# Mutating a minibinder against an ImmA/IrrE family metallo-endopeptidase

The binder covered a patch of strands and loops on an ImmA/IrrE family metallo-endopeptidase from Mogibacterium. The strands offered aromatic and aliphatic side chains along with an arginine, and a loop added two adjacent aspartates. The binder, a helical protein of 63 residues, met this surface mainly with its second and third helices.

Target sequence, possibly one domain of the protein: MTRYEKLLAEYEDRVSVYERPSLIDGFIIDDCILINTHLTESEKLCILAEELGHYETSVGDLTFLDSIPKLKQEYRARKWGIEKICPYSTIQTAISNGCSNVYELSEELDLSVNFLNEALRYYNFI

Starting binder: NNYTKEEVAERLRPFMEAFEKSGVSEELVRRVKRIEKRMIDNGLTPEQIREILEKYIKKALAR

Folding the sequences together gives this model.
């Protein structure tokens, strides 16, 4: 099973995920996720993690979520997604295995370059 | 694709009206409408949207 398929299986009972052509990479409304079917497997994994970040960080007090800016809501979701599929130790291990740039990390970790750049910034590697 | 957003909504209207009248909860109706709007805004065809909504509603009612 791919990393994408494993993450889908983990959330099978909580969200419904559909893959179709779309103008954007993905979206979530409550427990319904759409992912653009034209993305690569690594891109789909990264987008799914971001949408699940919205799912997981929107659980709880809806009054609190309405009280924070949209950019902060996006940051919370992105933080969750990065930590879920790209833990700090995963990057450290890839570097010690010889990865020296984001393109080598992308190949080693099966994550999109765009997602990895966000993770590297988040962990202060760059 | 060949459809404007308005044409997609019009093609879906009989399905959506039947769903709204089926006796499901107000919450599910609002949720399905938000999902429909988002799919229309993102360029899905009426056939794709109907297929997804049918699957989503079926799963939601089975819970």

All structures and binding changes here were computed by a model, and none was measured. At each step a script mutated the best design so far, and the variant was compared with that design. Mutations were carried forward only where stated. Residues belong to the binder unless marked as the target's.

## Step 1: R34Y/R63H

R34, in helix 2, lay against target I29 and formed a salt bridge with target D30. R63, the last residue, had no steady contact. Predicted affinity following R34Y/R63H turned out far lower, and the model could not place the binder reliably. Losing the charge pair may have mattered, though neither mutation was tested alone.

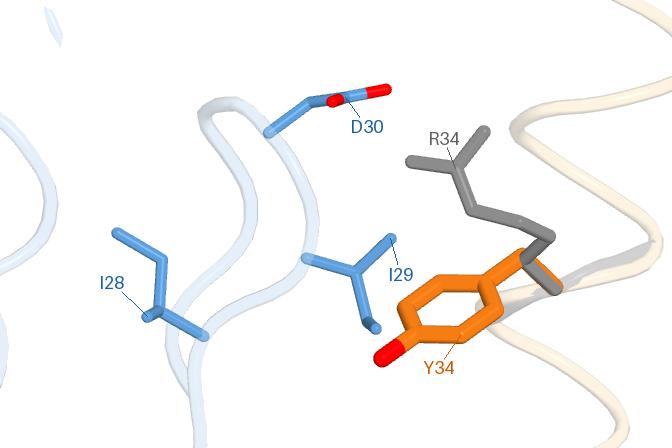
R34Y laid onto the earlier pose near target I28, I29 and D30, with the old side chain gray, the new one orange and target residues blue. Here and below, any dashes link polar atoms that lie close in one sampled model; the text counts only contacts that most of the models share.

## Step 2: M39F

M39, in helix 2, rested on target F27 and L34. Per the model, binding after M39F moved upward, making this the best design so far. F39 touched target F27 and C32. N42 shifted from target L23 and I24 to F27, and R31 lost its salt bridge to target D30. A rigid aromatic ring probably suited this hydrophobic patch better than flexible methionine.

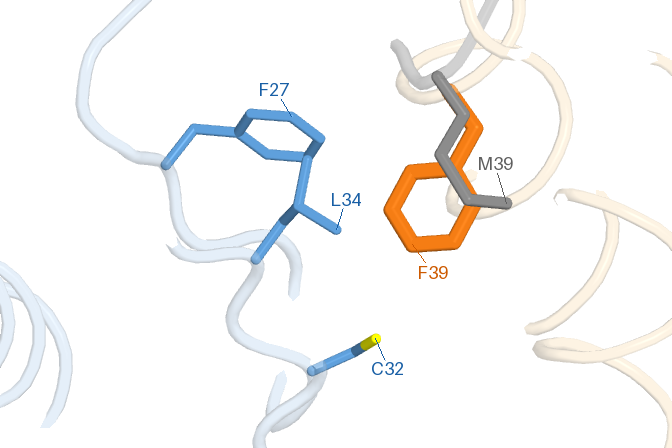
M39F with target F27, C32 and L34.

## Step 3: F39L/Y56F

F39 sat on target F27 and C32. Y56, in helix 3, hydrogen-bonded to target Y18 and D31 and leaned on target D31 and C32. With F39L/Y56F, the modelled complex seemed far more loosely bound and had no dependable pose. The smaller leucine or the missing hydroxyl could have been responsible.

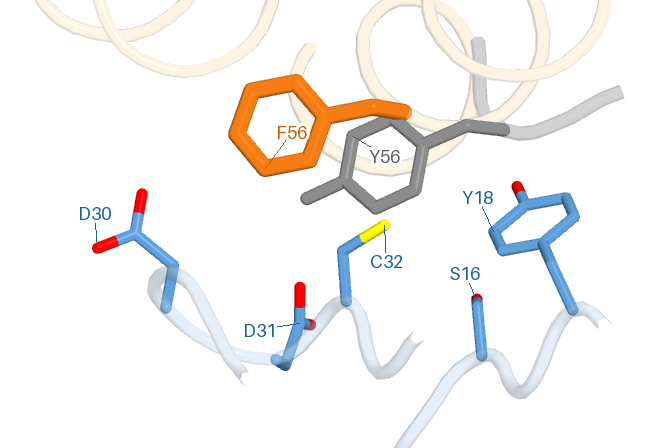
Y56F with target S16, Y18, D30, D31 and C32.

## Step 4: N42V/L44E

N42, in helix 2, touched target F27, and L44, in the following loop, touched target L34. Introducing N42V/L44E gave much looser predicted binding. V42 kept its contact, but E44 only grazed target R20 and L34, and K59 lost a hydrogen bond to target S16. A carboxylate was probably a poor replacement for leucine beside a hydrophobic strand.

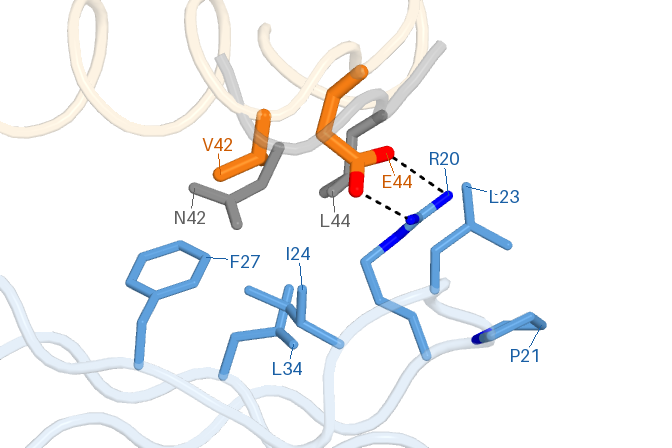
N42V/L44E with target R20, L23, I24, F27 and L34.

## Step 5: N42Q/L44N

The same residues, N42 on target F27 and L44 on target L34, were mutated again. Computed affinity following N42Q/L44N came out far lower, with the binder's position uncertain. Both variants had made position 44 polar, but both had also removed N42, so the cause stayed ambiguous.

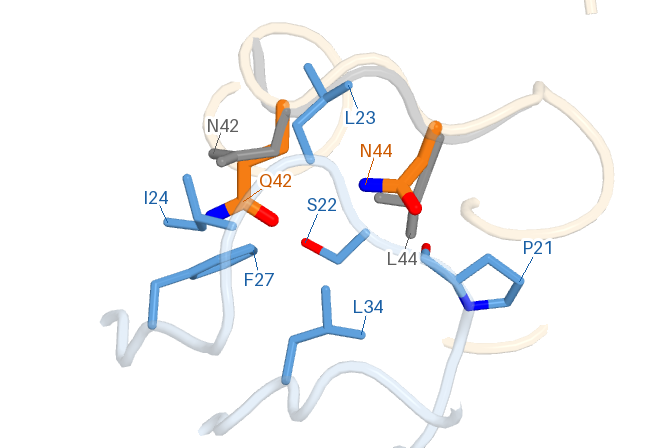
N42Q/L44N laid onto the earlier pose near target L23, I24, F27 and L34.

## Step 6: Q48E

Q48, in helix 3, only brushed target R20 and P21. Per the model, binding after Q48E moved sharply downward. E48 gained a salt bridge to target R20 and contact with target Y18, but the binder sat in a different pose. The new charge pair may have come at the expense of a better overall fit.

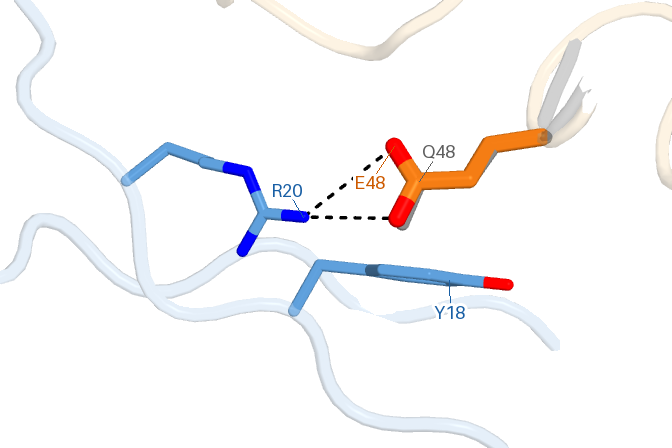
Q48E with target Y18 and R20, the old binder laid onto the new pose.

## Step 7: E51D/I52L

In helix 3, E51 paired with target R20, and I52 lay on target Y18 and R20. With E51D/I52L, the predicted complex seemed more loosely bound. Both new residues kept those contacts, while F39 lost target C32. The shorter acid or the differently branched leucine may have nudged the helices out of position.

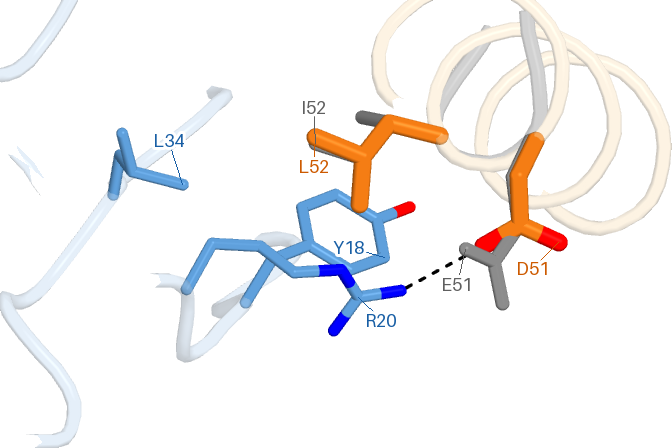
E51D/I52L with target Y18, R20 and L34.

## Step 8: Q48A/Y56F

Q48 was at the fringe of target R20 and P21, while Y56 hydrogen-bonded to target Y18 and D31 and touched target C32. Introducing Q48A/Y56F gave tighter predicted binding, and both mutations were carried forward.

A48 scarcely reached target R20, and F56 settled against target D30 and C32. R31 regained its salt bridge, N42 regained a backbone hydrogen bond to target L23, and I35 moved from target C32 to D30. R34 lost its contacts. Neither mutation could be credited alone, but the tyrosine hydroxyl appeared dispensable, which cast suspicion on F39L in step 3.

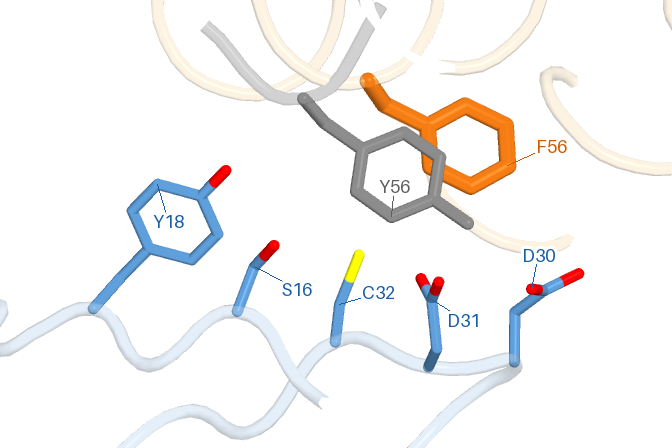
Y56F with target S16, Y18, D30, D31 and C32.

## Step 9: R31I/E51F

R31 formed a salt bridge with target D30, and E51 formed one with target R20. Predicted affinity following R31I/E51F turned out far lower, and no reliable pose emerged. Replacing both charges with hydrophobic groups probably left the target's charged side chains poorly matched.

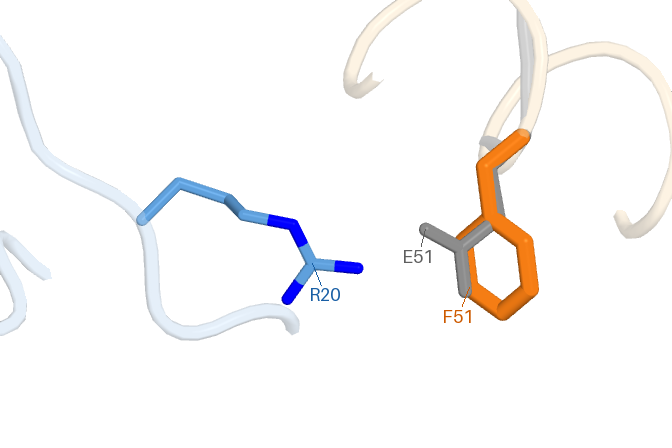
E51F laid onto the earlier pose near target R20.

## Step 10: R38N/L44F

R38, in helix 2, lay across target F27 and I29, and L44 touched target R20 and L34. Per the model, binding after R38N/L44F moved steeply downward, leaving the pose unresolved. Asparagine may have been too short to cover the strand, or phenylalanine too bulky for the loop position.

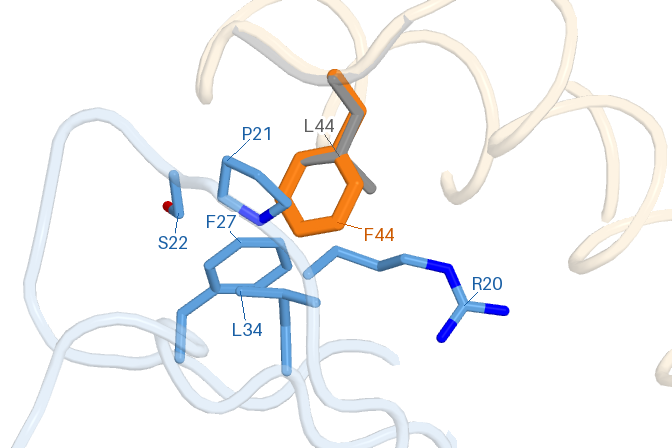
L44F laid onto the earlier pose near target R20, F27 and L34.

## Step 11: E51Q/F56L

E51 paired with target R20, and F56 covered target D30 and C32. With E51Q/F56L, the modelled complex seemed much more loosely bound. Neutral Q51 hardly reached target R20, L56 kept only target C32, and I35 lost target D30. The smaller side chain at 56, the lost charge, or both could have accounted for this.

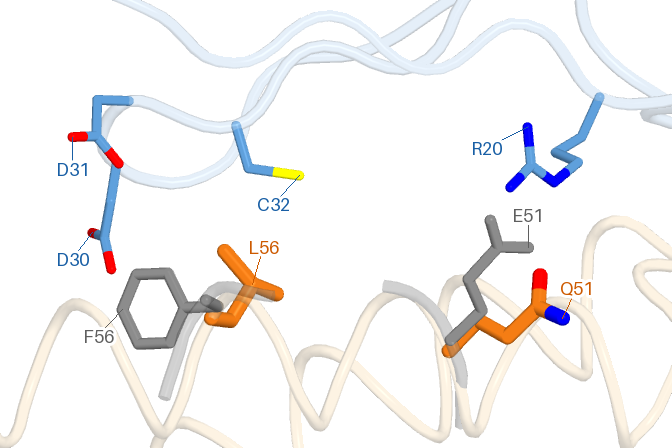
E51Q/F56L with target R20, D30, D31 and C32.

## Step 12: F15L

F15, in helix 1, had no steady contact with the target. Introducing F15L gave far looser predicted binding. L15 made no steady contact either, and I35 lost target D30. The contacts explained little, although the ring may have supported the binder's own fold.

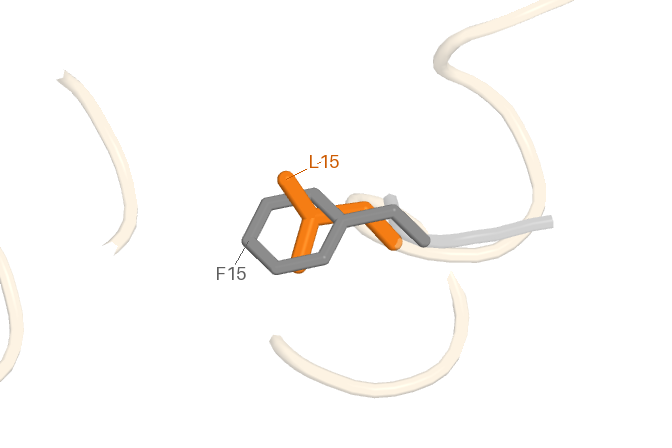
F15L, with no target residue close enough to draw.

## Step 13: I49V/A60R

Neither I49 nor A60, both in helix 3, touched the target steadily. Computed affinity following I49V/A60R turned out higher, and this became the best design so far. R60 formed a salt bridge with target D31, V49 remained without steady contact, and F39 regained target C32. A long, positive side chain reaching the acidic loop was a plausible explanation, though an indirect effect of V49 could not be excluded.

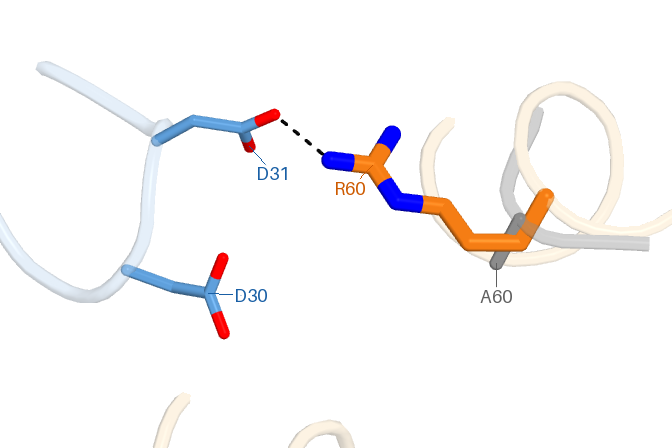
A60R with target D30 and D31.

## Step 14: N42F/K55L

N42 made a backbone hydrogen bond to target L23 and touched target I24 and F27. K55, in helix 3, sat near the like charge of target R20. Per the model, binding after N42F/K55L moved far downward, with no trustworthy pose. Any relief of repulsion may have been outweighed by a ring crowding the target loop.

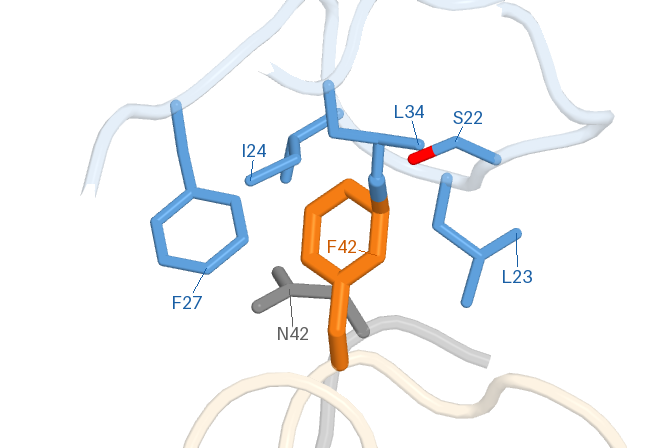
N42F laid out with target L23, I24, F27 and L34.

## Step 15: F39W/F56N

F39 contacted target F27, C32 and L34, and F56 contacted target D30 and C32. With F39W/F56N, the predicted complex seemed far more loosely bound, and its arrangement was uncertain. Tryptophan may have overfilled one site while asparagine left the other poorly covered.

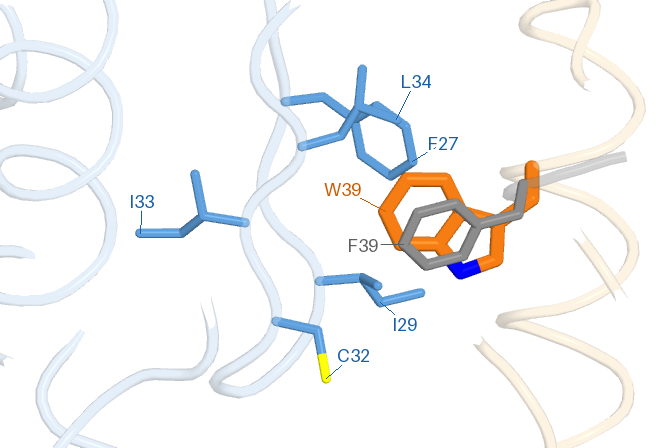
F39W with target F27, I29, C32 and L34.

## Step 16: I35V/E51S

I35, in helix 2, touched target I29 and D30, and E51 paired with target R20. Introducing I35V/E51S left predicted binding about steady, and the mutations were not kept. V35 held only target I29, and S51 had no steady contact. K55 reached target Y18, while K59 and R60 gained salt bridges to target D31 and D30, respectively. These gains may have offset the losses, so the E51 bridge did not look essential here.

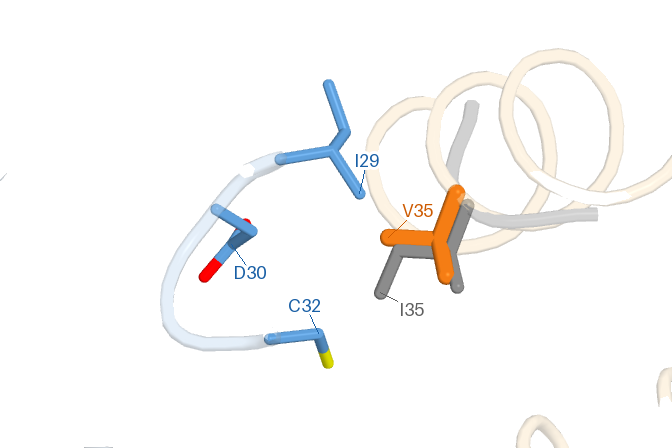
I35V with target I29, D30 and C32.

## Step 17: N42M/R60S

N42 lay against target L23, I24 and F27, and R60 paired with target D31. Predicted affinity following N42M/R60S came out far lower, and the model settled on no clear pose. Serine could not form the salt bridge, and methionine may have disturbed the close backbone approach at 42.

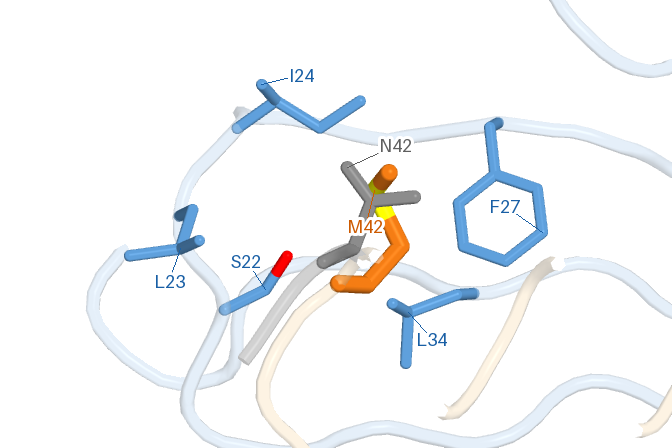
N42M with target L23, I24, F27 and L34.

## Step 18: R31M/F56N

R31 paired with target D30, and F56 rested on target D30 and C32. Per the model, binding after R31M/F56N moved downward. M31 touched target D30 without a charge pair, and N56 kept only target C32. I35 lost target D30, and R38 lost a hydrogen bond to the backbone of target I28. New bonds from K59 to target S16 and R60 to target D30 apparently did not compensate. The milder decline than in step 15 suggested that W39 had contributed there.

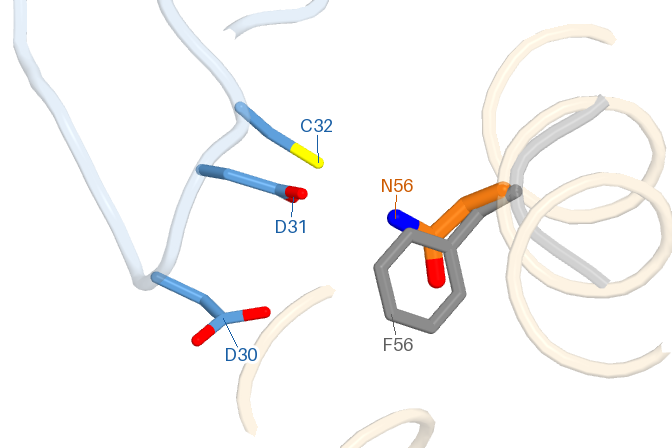
F56N with target D30, D31 and C32.

## The final design

The best design overall came from step 13 and carried M39F/Q48A/I49V/Y56F/A60R. It was predicted to bind far better than the starting binder, with a confidently modelled interface.

Final binder: NNYTKEEVAERLRPFMEAFEKSGVSEELVRRVKRIEKRFIDNGLTPEAVREILEKFIKKRLAR

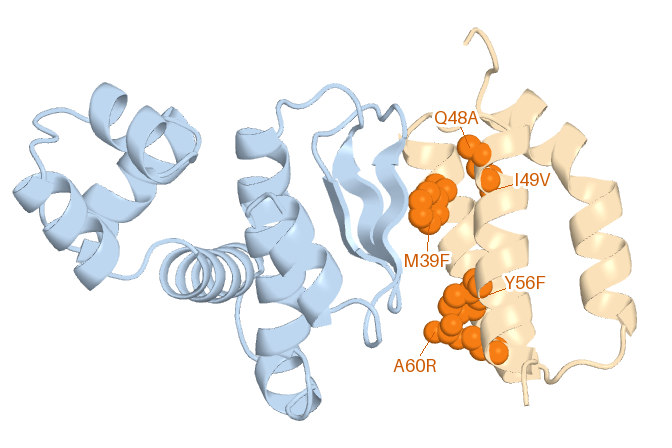
The final complex, with the target pale blue, the binder pale orange and side chains that differ from the start as orange spheres.

## What this target wants from a binder

The predictions favored hydrophobic cover over the target's strands. Phenylalanine at 39, on target F27, C32 and L34, was the only improvement traced to a single mutation. Around it sat F56 on target D30 and C32, I35 and the long side chain of R38 on target I29, L44 on target L34, and I52 on target Y18. Compact N42 lay where the backbone bonded to target L23.

At the edges, the predictions favored complementary charges, with R31 and R60 facing target D30 and D31. E51 paired with target R20 but seemed replaceable when other contacts compensated.

The model disfavored glutamate at 48, despite its added salt bridge, and leucine in place of F15, away from the interface. Variants that resized F39, shrank F56, or replaced N42 or L44 also fared worse, but each carried two mutations, so those cautions were less certain.